Researcher: The target is a bacterial type II toxin-antitoxin system mRNA interferase toxin of the RelE/StbE family.

Target sequence: MQYEFKASFDRRFKKLSSSRQKKVYQAIDSFMKYVDGEAELPHGLGLKNWHGDYWEIRAGLKDRILFEFTDEIVFLFVGNHDEIKNFMKDK

Starting minibinder: MEIIAEYYDFDVYKFVISKDTSVFVEIEPNEDGTYEVLYEIEVTENGEYADHHEKSEIVESYDEGKTHEFAKEKALEFYKEWKEENQ

Folding the sequences together gives this model.
């Protein structure tokens, strides 16, 4: 599986505290292991579909990671529910 | 209302209420010795996002030897509040 991180994700990620960055990294790493068939999907990630190819996982209850899942996975944004909803308005 | 499945991983409790509804709880300690309790109800329809409701509160203390039981009680209380508000 191919993975990409957009600038919109990177900008938000860099503003997070170091502890929240670690949770985001751990969530993404666990999701990648699931996608690659190396581990089961943790339930605390809360994997859900918004619509179409847009998906979300959680890094704790404060942070959500939005990605597009097609023939590759593109990480688009990290934020809370309302920030994700606002990001999704044009999708 | 009966919980049909319960999970704890990545510091998050997940209580499955139905095929379409789950309640998530996270408990984070604050520097002052209190706890922030985070809640979310998530509703899906045909596997897609349909609705959500979230809340946080500060709890002075709870029995840390029974964290799972505490989280479950708080999840059910939050679910009941949400249902009453949406009736």
């Amino acid at each position: 599986m191919q993975y990409e991180f957009k600038a919109s994700f990177d900008r938000r990620f860099k503003k997070l505290s170091s502890s929240r960055q670690k949770k985001v990294y751990q969530a993404i790493d666990s999701f990648m292991k699931y996608v690659d068939g190396e581990a089961e999907l943790p339930h605390g990630l809360g994997l859900k579909n918004w619509h179409g190819d847009y998906w979300e996982i959680r890094a704790g209850l404060k942070d959500r990671i939005l990605f597009e899942f097609t023939d590759e996975i593109v990480f688009l944004f990290v934020g809370n529910h309302d920030e994700i909803k606002n990001f999704m308005k044009d999708k | 209302m009966e919980i049909i499945a319960e999970y704890y991983d990545f510091d998050v409790y997940k209580f499955v209420i139905s095929k379409d509804t789950s309640v998530f709880v996270e408990i984070e300690p604050n520097e002052d010795g209190t706890y922030e309790v985070l809640y979310e109800i998530e509703v899906t329809e045909n596997g897609e996002y349909a609705d959500h409701h979230e809340k946080s509160e500060i709890v002075e203390s709870y029995d840390e030897g029974k964290t799972h039981e505490f989280a479950k009680e708080k999840a059910l209380e939050f679910y009941k509040e949400w249902k009453e508000e949406n009736q």

All structures and binding outcomes here are computed predictions, not measurements.

In the first trial, do you estimate that the binder mutations F10L+V12Q strengthen, weaken or preserve binding?

Modeller: They preserve it, by this estimate. Loop residue L10 still covers target Q26, P42 and L45, though it loses A27 and S30. On strand 2, Q12 keeps valine's contacts and hydrogen-bonds to the target's G44 backbone. The starting design remains the parent sequence, on which trials build.

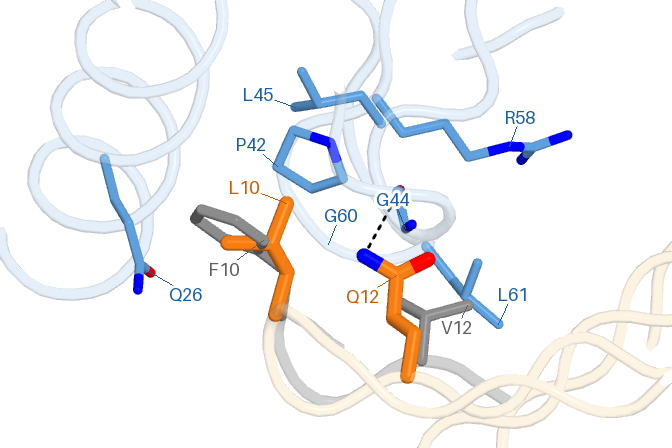
F10L+V12Q, with old side chains gray, new ones orange, and target residues, including Q26, P42, G44 and L61, blue. Dashes in these pictures mark polar contacts in a single prediction; the text counts only contacts that most of the models share.

Researcher: Could Y7E+E42W weaken the interaction?

Modeller: Yes, it is predicted to. The variant has no reliable placement, so I can only infer that it misses Y7's packing against target H43, E42's salt bridges to target K48 and R58, or both.

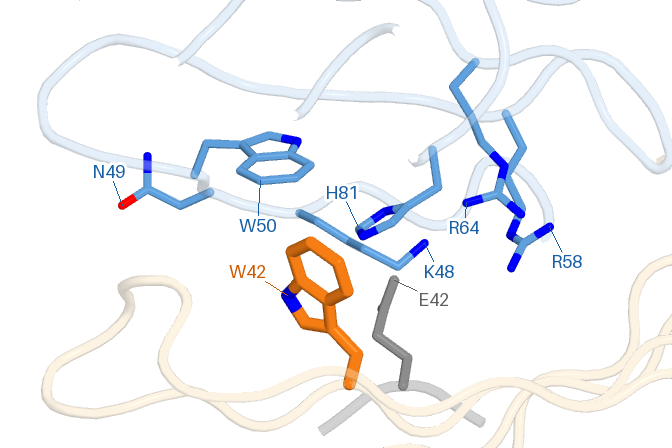
E42W beside target K48, W50 and R58.

Researcher: Is the effect of V12I+H52Y on affinity positive, negative or null?

Modeller: Null, as modelled. I12 touches target G44, G60 and L61 just as valine does. On strand 5, Y52 rests against target H81 without histidine's hydrogen bond, suggesting that bond is dispensable.

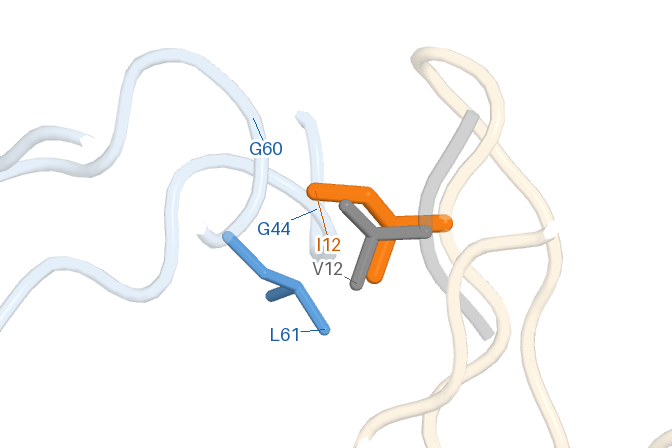
V12I beside target G44, G60 and L61.

Researcher: What is your best estimate for Y7K+E28W?

Modeller: Much weaker predicted binding. The mutations remove the ring against target H43 and the acid pairing with target K23 and K62. Either loss could matter, but the new arrangement is too uncertain to interpret.

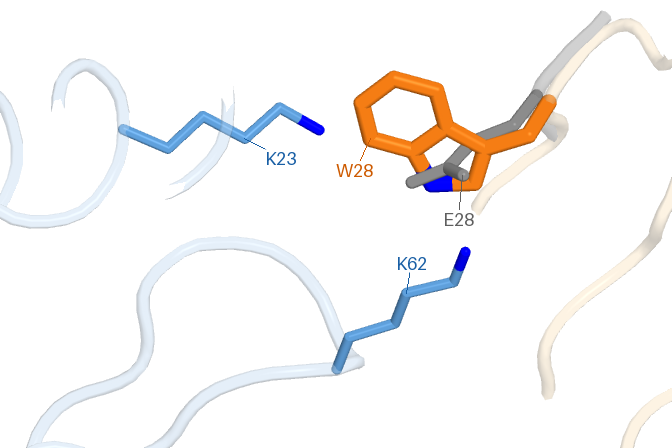
E28W near target K23 and K62, with the variant overlaid on the earlier design's pose.

Researcher: Could F24Y+Y49M weaken binding?

Modeller: Unlikely; it is expected to stay similar. On strand 3, Y24 trades target G46 for R58. On strand 5, M49 trades target W50 and H81 for K48, but keeps the backbone hydrogen bond to target N49, which may explain the tolerance.

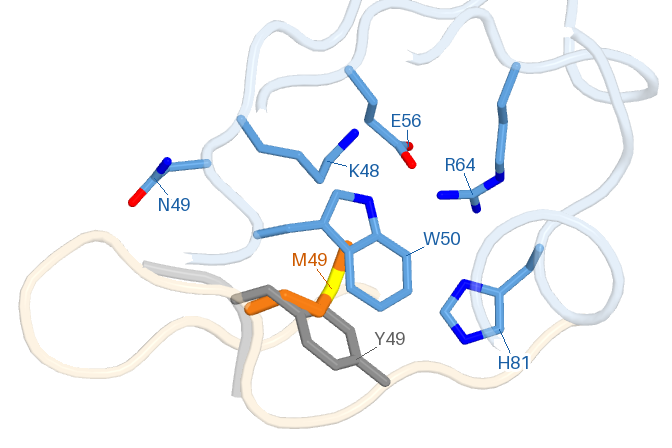
Y49M beside target K48, N49, W50 and H81.

Researcher: Is the effect of E42D+Y49H positive, negative or null?

Modeller: Strongly positive, the prediction says. On strand 4, the shorter D42 keeps the salt bridges to target K48 and R58 and no longer sits near target E56, plausibly easing repulsion between acids. H49 gives up target H81, retains N49 and W50, and hydrogen-bonds to K48. Binder E48 also gains contact with target H51. Neither mutation can be credited alone, and both enter the parent sequence.

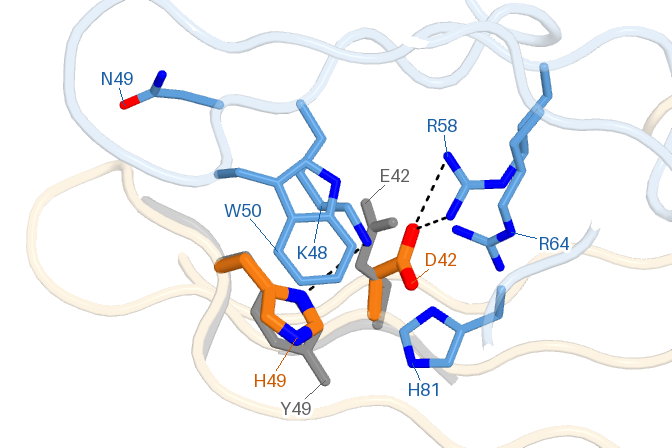
E42D+Y49H beside target K48, N49, W50 and R58.

Researcher: Would Y7N+E54L strengthen, weaken or preserve binding?

Modeller: Weaken it greatly, by this estimate, leaving no dependable bound structure. Binder Y7 lies against target H43, while E54 only grazes target R64 and H81. That makes the lost ring a suspect, though nothing isolates it.

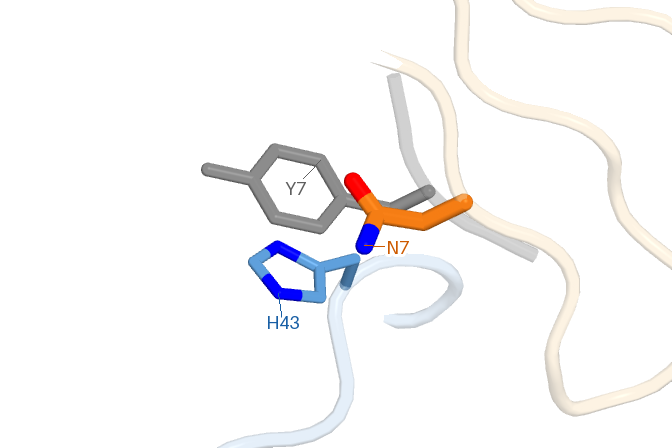
Y7N beside target H43.

Researcher: Could D9S+H49D weaken the interaction?

Modeller: Yes, a large loss is predicted, with the new contacts unresolved. Serine may not reproduce D9's hydrogen bonds to the target backbone at H43 and G44, and aspartate lacks the ring that H49 sets against target K48 and W50.

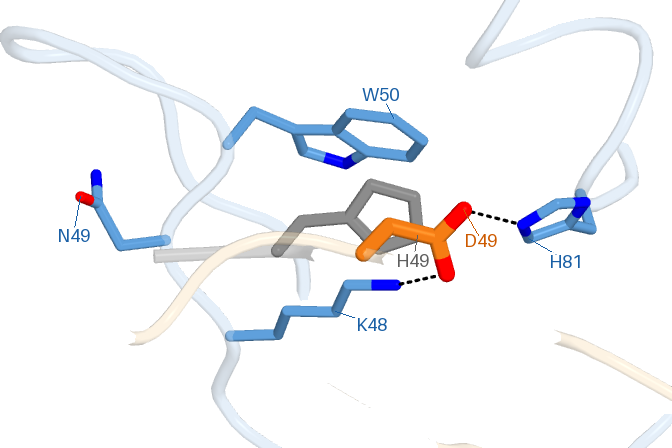
H49D beside target K48, N49 and W50.

Researcher: Is E40R+E48K positive, negative or null for affinity?

Modeller: Strongly negative, as computed. Binder E40 pairs with target R58 and R64, so arginine there probably turns attraction into repulsion. E48's contact with target H51 may also suffer, but no trustworthy complex emerges to confirm either idea.

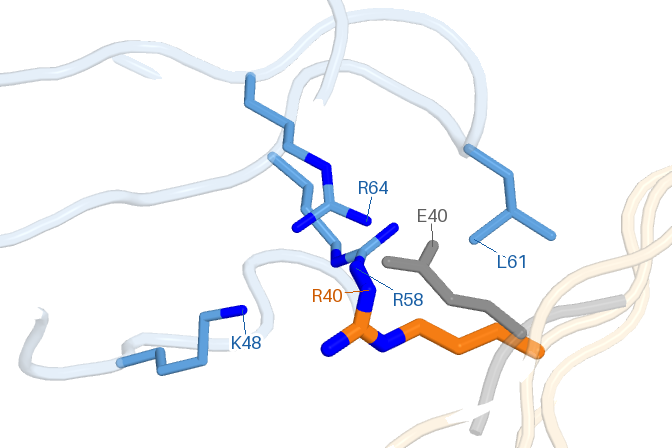
E40R beside target K48, R58 and R64.

Researcher: How do you estimate E40S+T44Y affects binding?

Modeller: It weakens it, by this estimate. S40 offers only a hydrogen bond to target R58 in place of the salt bridges. Y44 leans on target K48, which threonine merely brushes, but apparently cannot compensate. Binder H49 also loses target N49 and W50, and binder E48 loses target H51.

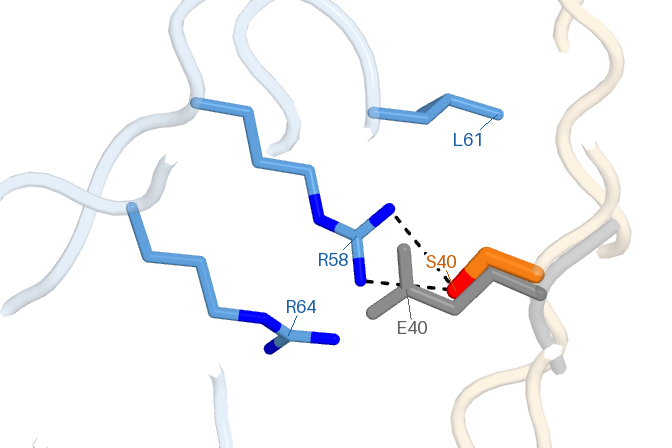
E40S beside target R58, L61 and R64.

Researcher: Could Y7E+K14E weaken binding?

Modeller: Yes, severely, according to the prediction. Binder Y7 and K14, on strands 1 and 2, both rest against target H43. Neighbouring glutamates may cover it poorly and repel each other, although the variant's position is uncertain.

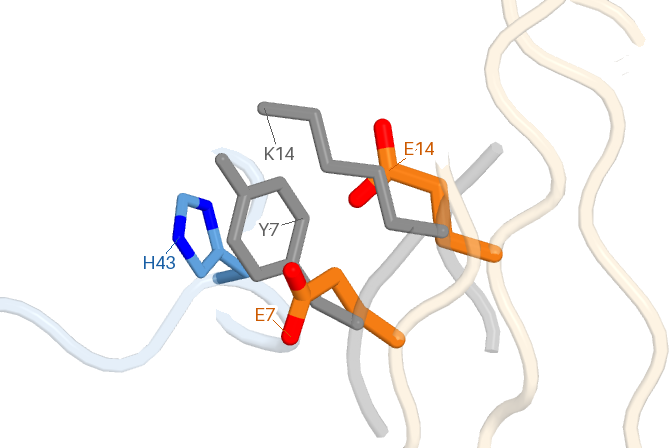
Y7E+K14E beside target H43.

Researcher: Is the effect of D11G+F24L positive, negative or null?

Modeller: Negative, as modelled. L24 keeps target L61 but loses G46, while G11 gives up a glancing contact with target K23. Reduced coverage or a floppier loop could be responsible.

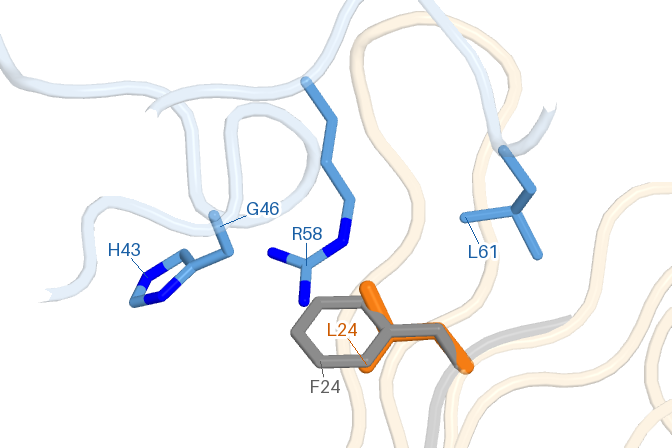
F24L near target G46, R58 and L61.

Researcher: Would E26T+V37I strengthen, weaken or preserve binding?

Modeller: Strengthen it greatly, by this estimate, so both mutations join the parent sequence. On strand 3, T26 still touches target L61 but loses glutamate's hydrogen bond to that backbone, its contact with G60 and its salt bridge to K23. Position 37 has no stable target contact before or after.

Nearby, binder E28 and E36 take over from V12 and F24 against target L61, binder F24 reaches target R58, and E28 loses its bridge to target K62. The smaller threonine may permit a better fit, or isoleucine may support the sheet, but the contacts do not clearly explain the gain.

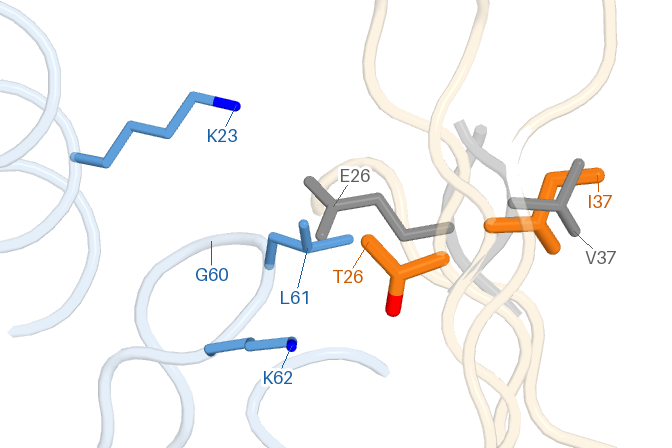
E26T+V37I with target K23, G60, L61 and K62.

Researcher: Could I4L+S22V weaken the interaction?

Modeller: Unlikely; predicted binding stays similar. Neither strand position engages the target before or after. Binder D42 loses its salt bridge to target R58, at no evident cost.

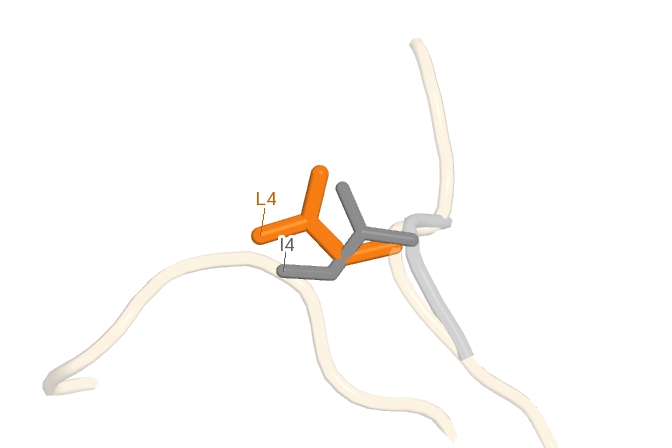
I4L, with no target residue close enough to draw.

Researcher: Is H53K+E60D positive, negative or null for affinity?

Modeller: Null, as computed. Neither site holds a lasting target contact in either form. Elsewhere, binder F10 gains target S30, while binder H49 stops resting on target K48.

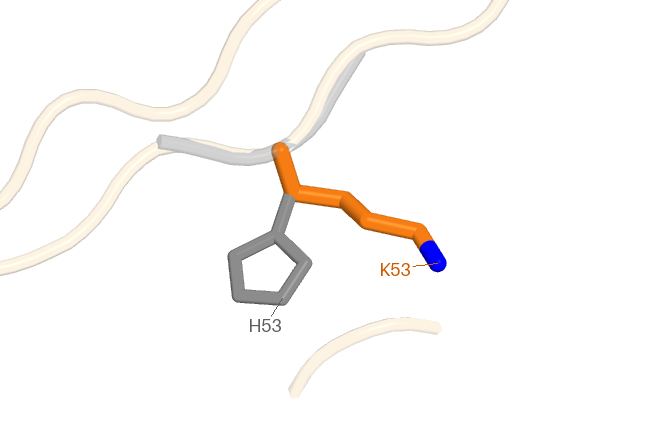
H53K, with no target residue nearby.

Researcher: What is your estimate for H49Q+H52D?

Modeller: Much weaker predicted binding. Q49 keeps most of histidine's contacts but loses the backbone hydrogen bond to target W50. D52 leaves target H81 for salt bridges with K48 and K85. Meanwhile, binder E40 pairs with target K48 but approaches the like-charged E56, and binder D42 loses its bridge to target R58. The added acid may disrupt the existing charge network, so new salt bridges need not help.

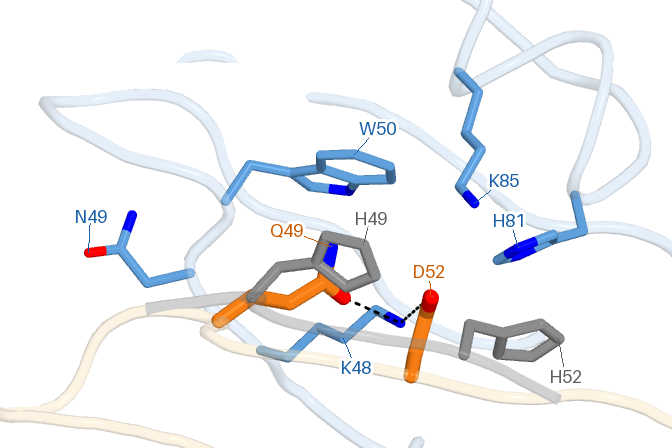
H49Q+H52D beside target K48, W50, H81 and K85.

Researcher: Could T21I+E60D weaken binding?

Modeller: Unlikely; I expect little change. Binder positions 21, on strand 3, and 60, in a loop, stay out of the interface, and the contacts are unchanged.

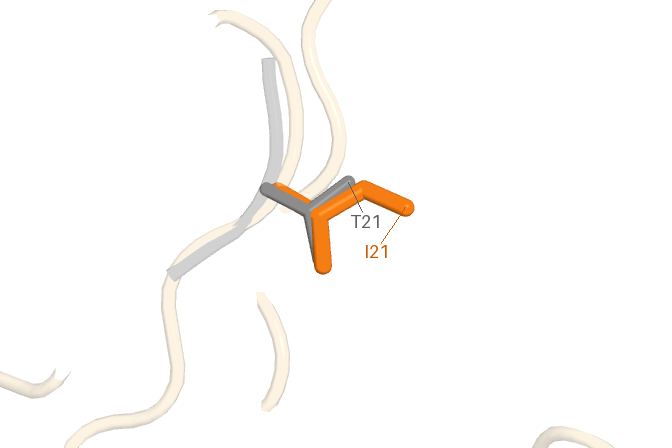
T21I, with no target residue in range.

Researcher: Is the effect of Y13F+K83L positive, negative or null?

Modeller: Null, by prediction. These strand 2 and helix positions make no consistent target contact either way. Binder H49 loses its packing against target K48 without apparent penalty.

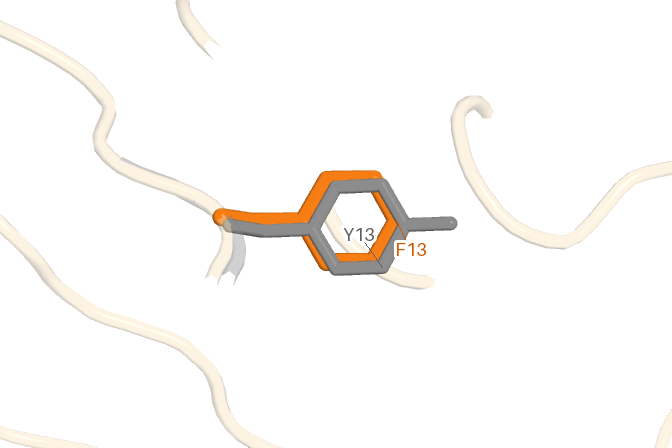
Y13F, with no target residue near enough to show.

Researcher: Would V12H+F24Q strengthen, weaken or preserve binding?

Modeller: Weaken it greatly, by this estimate. H12 keeps target G44 and hydrogen-bonds to R58, but Q24 loses target G46 and only skims R58. Binder D9 loses target P42 and its bond to the H43 backbone, and binder F10 loses target Q26. Making both hydrophobic positions polar seems to unsettle this whole patch.

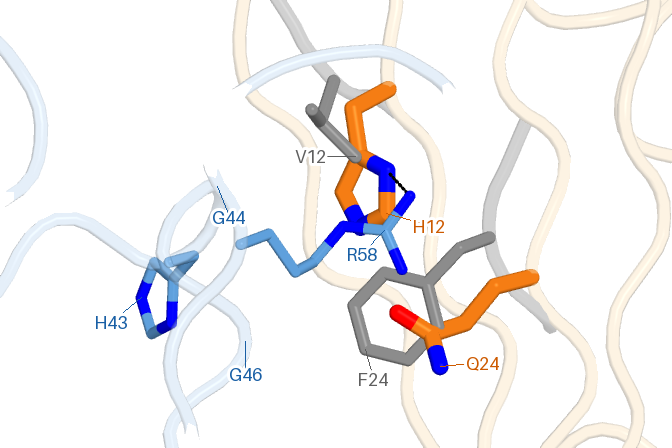
V12H+F24Q beside target H43, G44, G46 and R58.

Researcher: Which design comes out best overall?

Modeller: The one carrying E26T+V37I+E42D+Y49H, with a confidently modelled interface and far better predicted binding than the start.

Final sequence: MEIIAEYYDFDVYKFVISKDTSVFVTIEPNEDGTYEILYEIDVTENGEHADHHEKSEIVESYDEGKTHEFAKEKALEFYKEWKEENQ

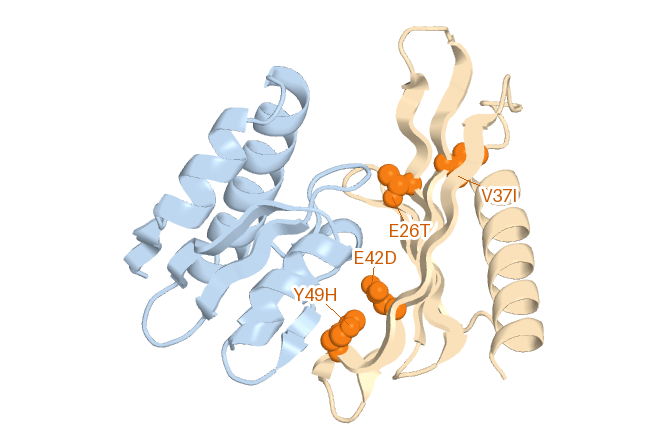
The final complex, with the target pale blue, the binder pale orange and side chains that differ from the start as orange spheres.

Researcher: What does this target want from a binder?

Modeller: The mutations come in pairs, so individual preferences are inferences. The predictions favor acids facing the target's basic residues: binder E40 at R58 and R64, the short D42 at K48 and R58, E28 at K23, and E36 at K62. Around target L61, they favor a small T26 alongside hydrophobic L38, with I37 carried along. On strand 5, they favor H49, pairing its backbone with target N49 and W50, and a ring at position 52 against target H81.

Along target P42 to G46, they favor binder Y7 and K14 against H43, D9 bonding to the backbone, a hydrophobic residue at 10, valine or a similar residue at 12, and an aromatic ring at 24. They argue against replacing Y7, removing or reversing the charge at 40, adding acids at 49 or 52, and making 12 and 24 polar together.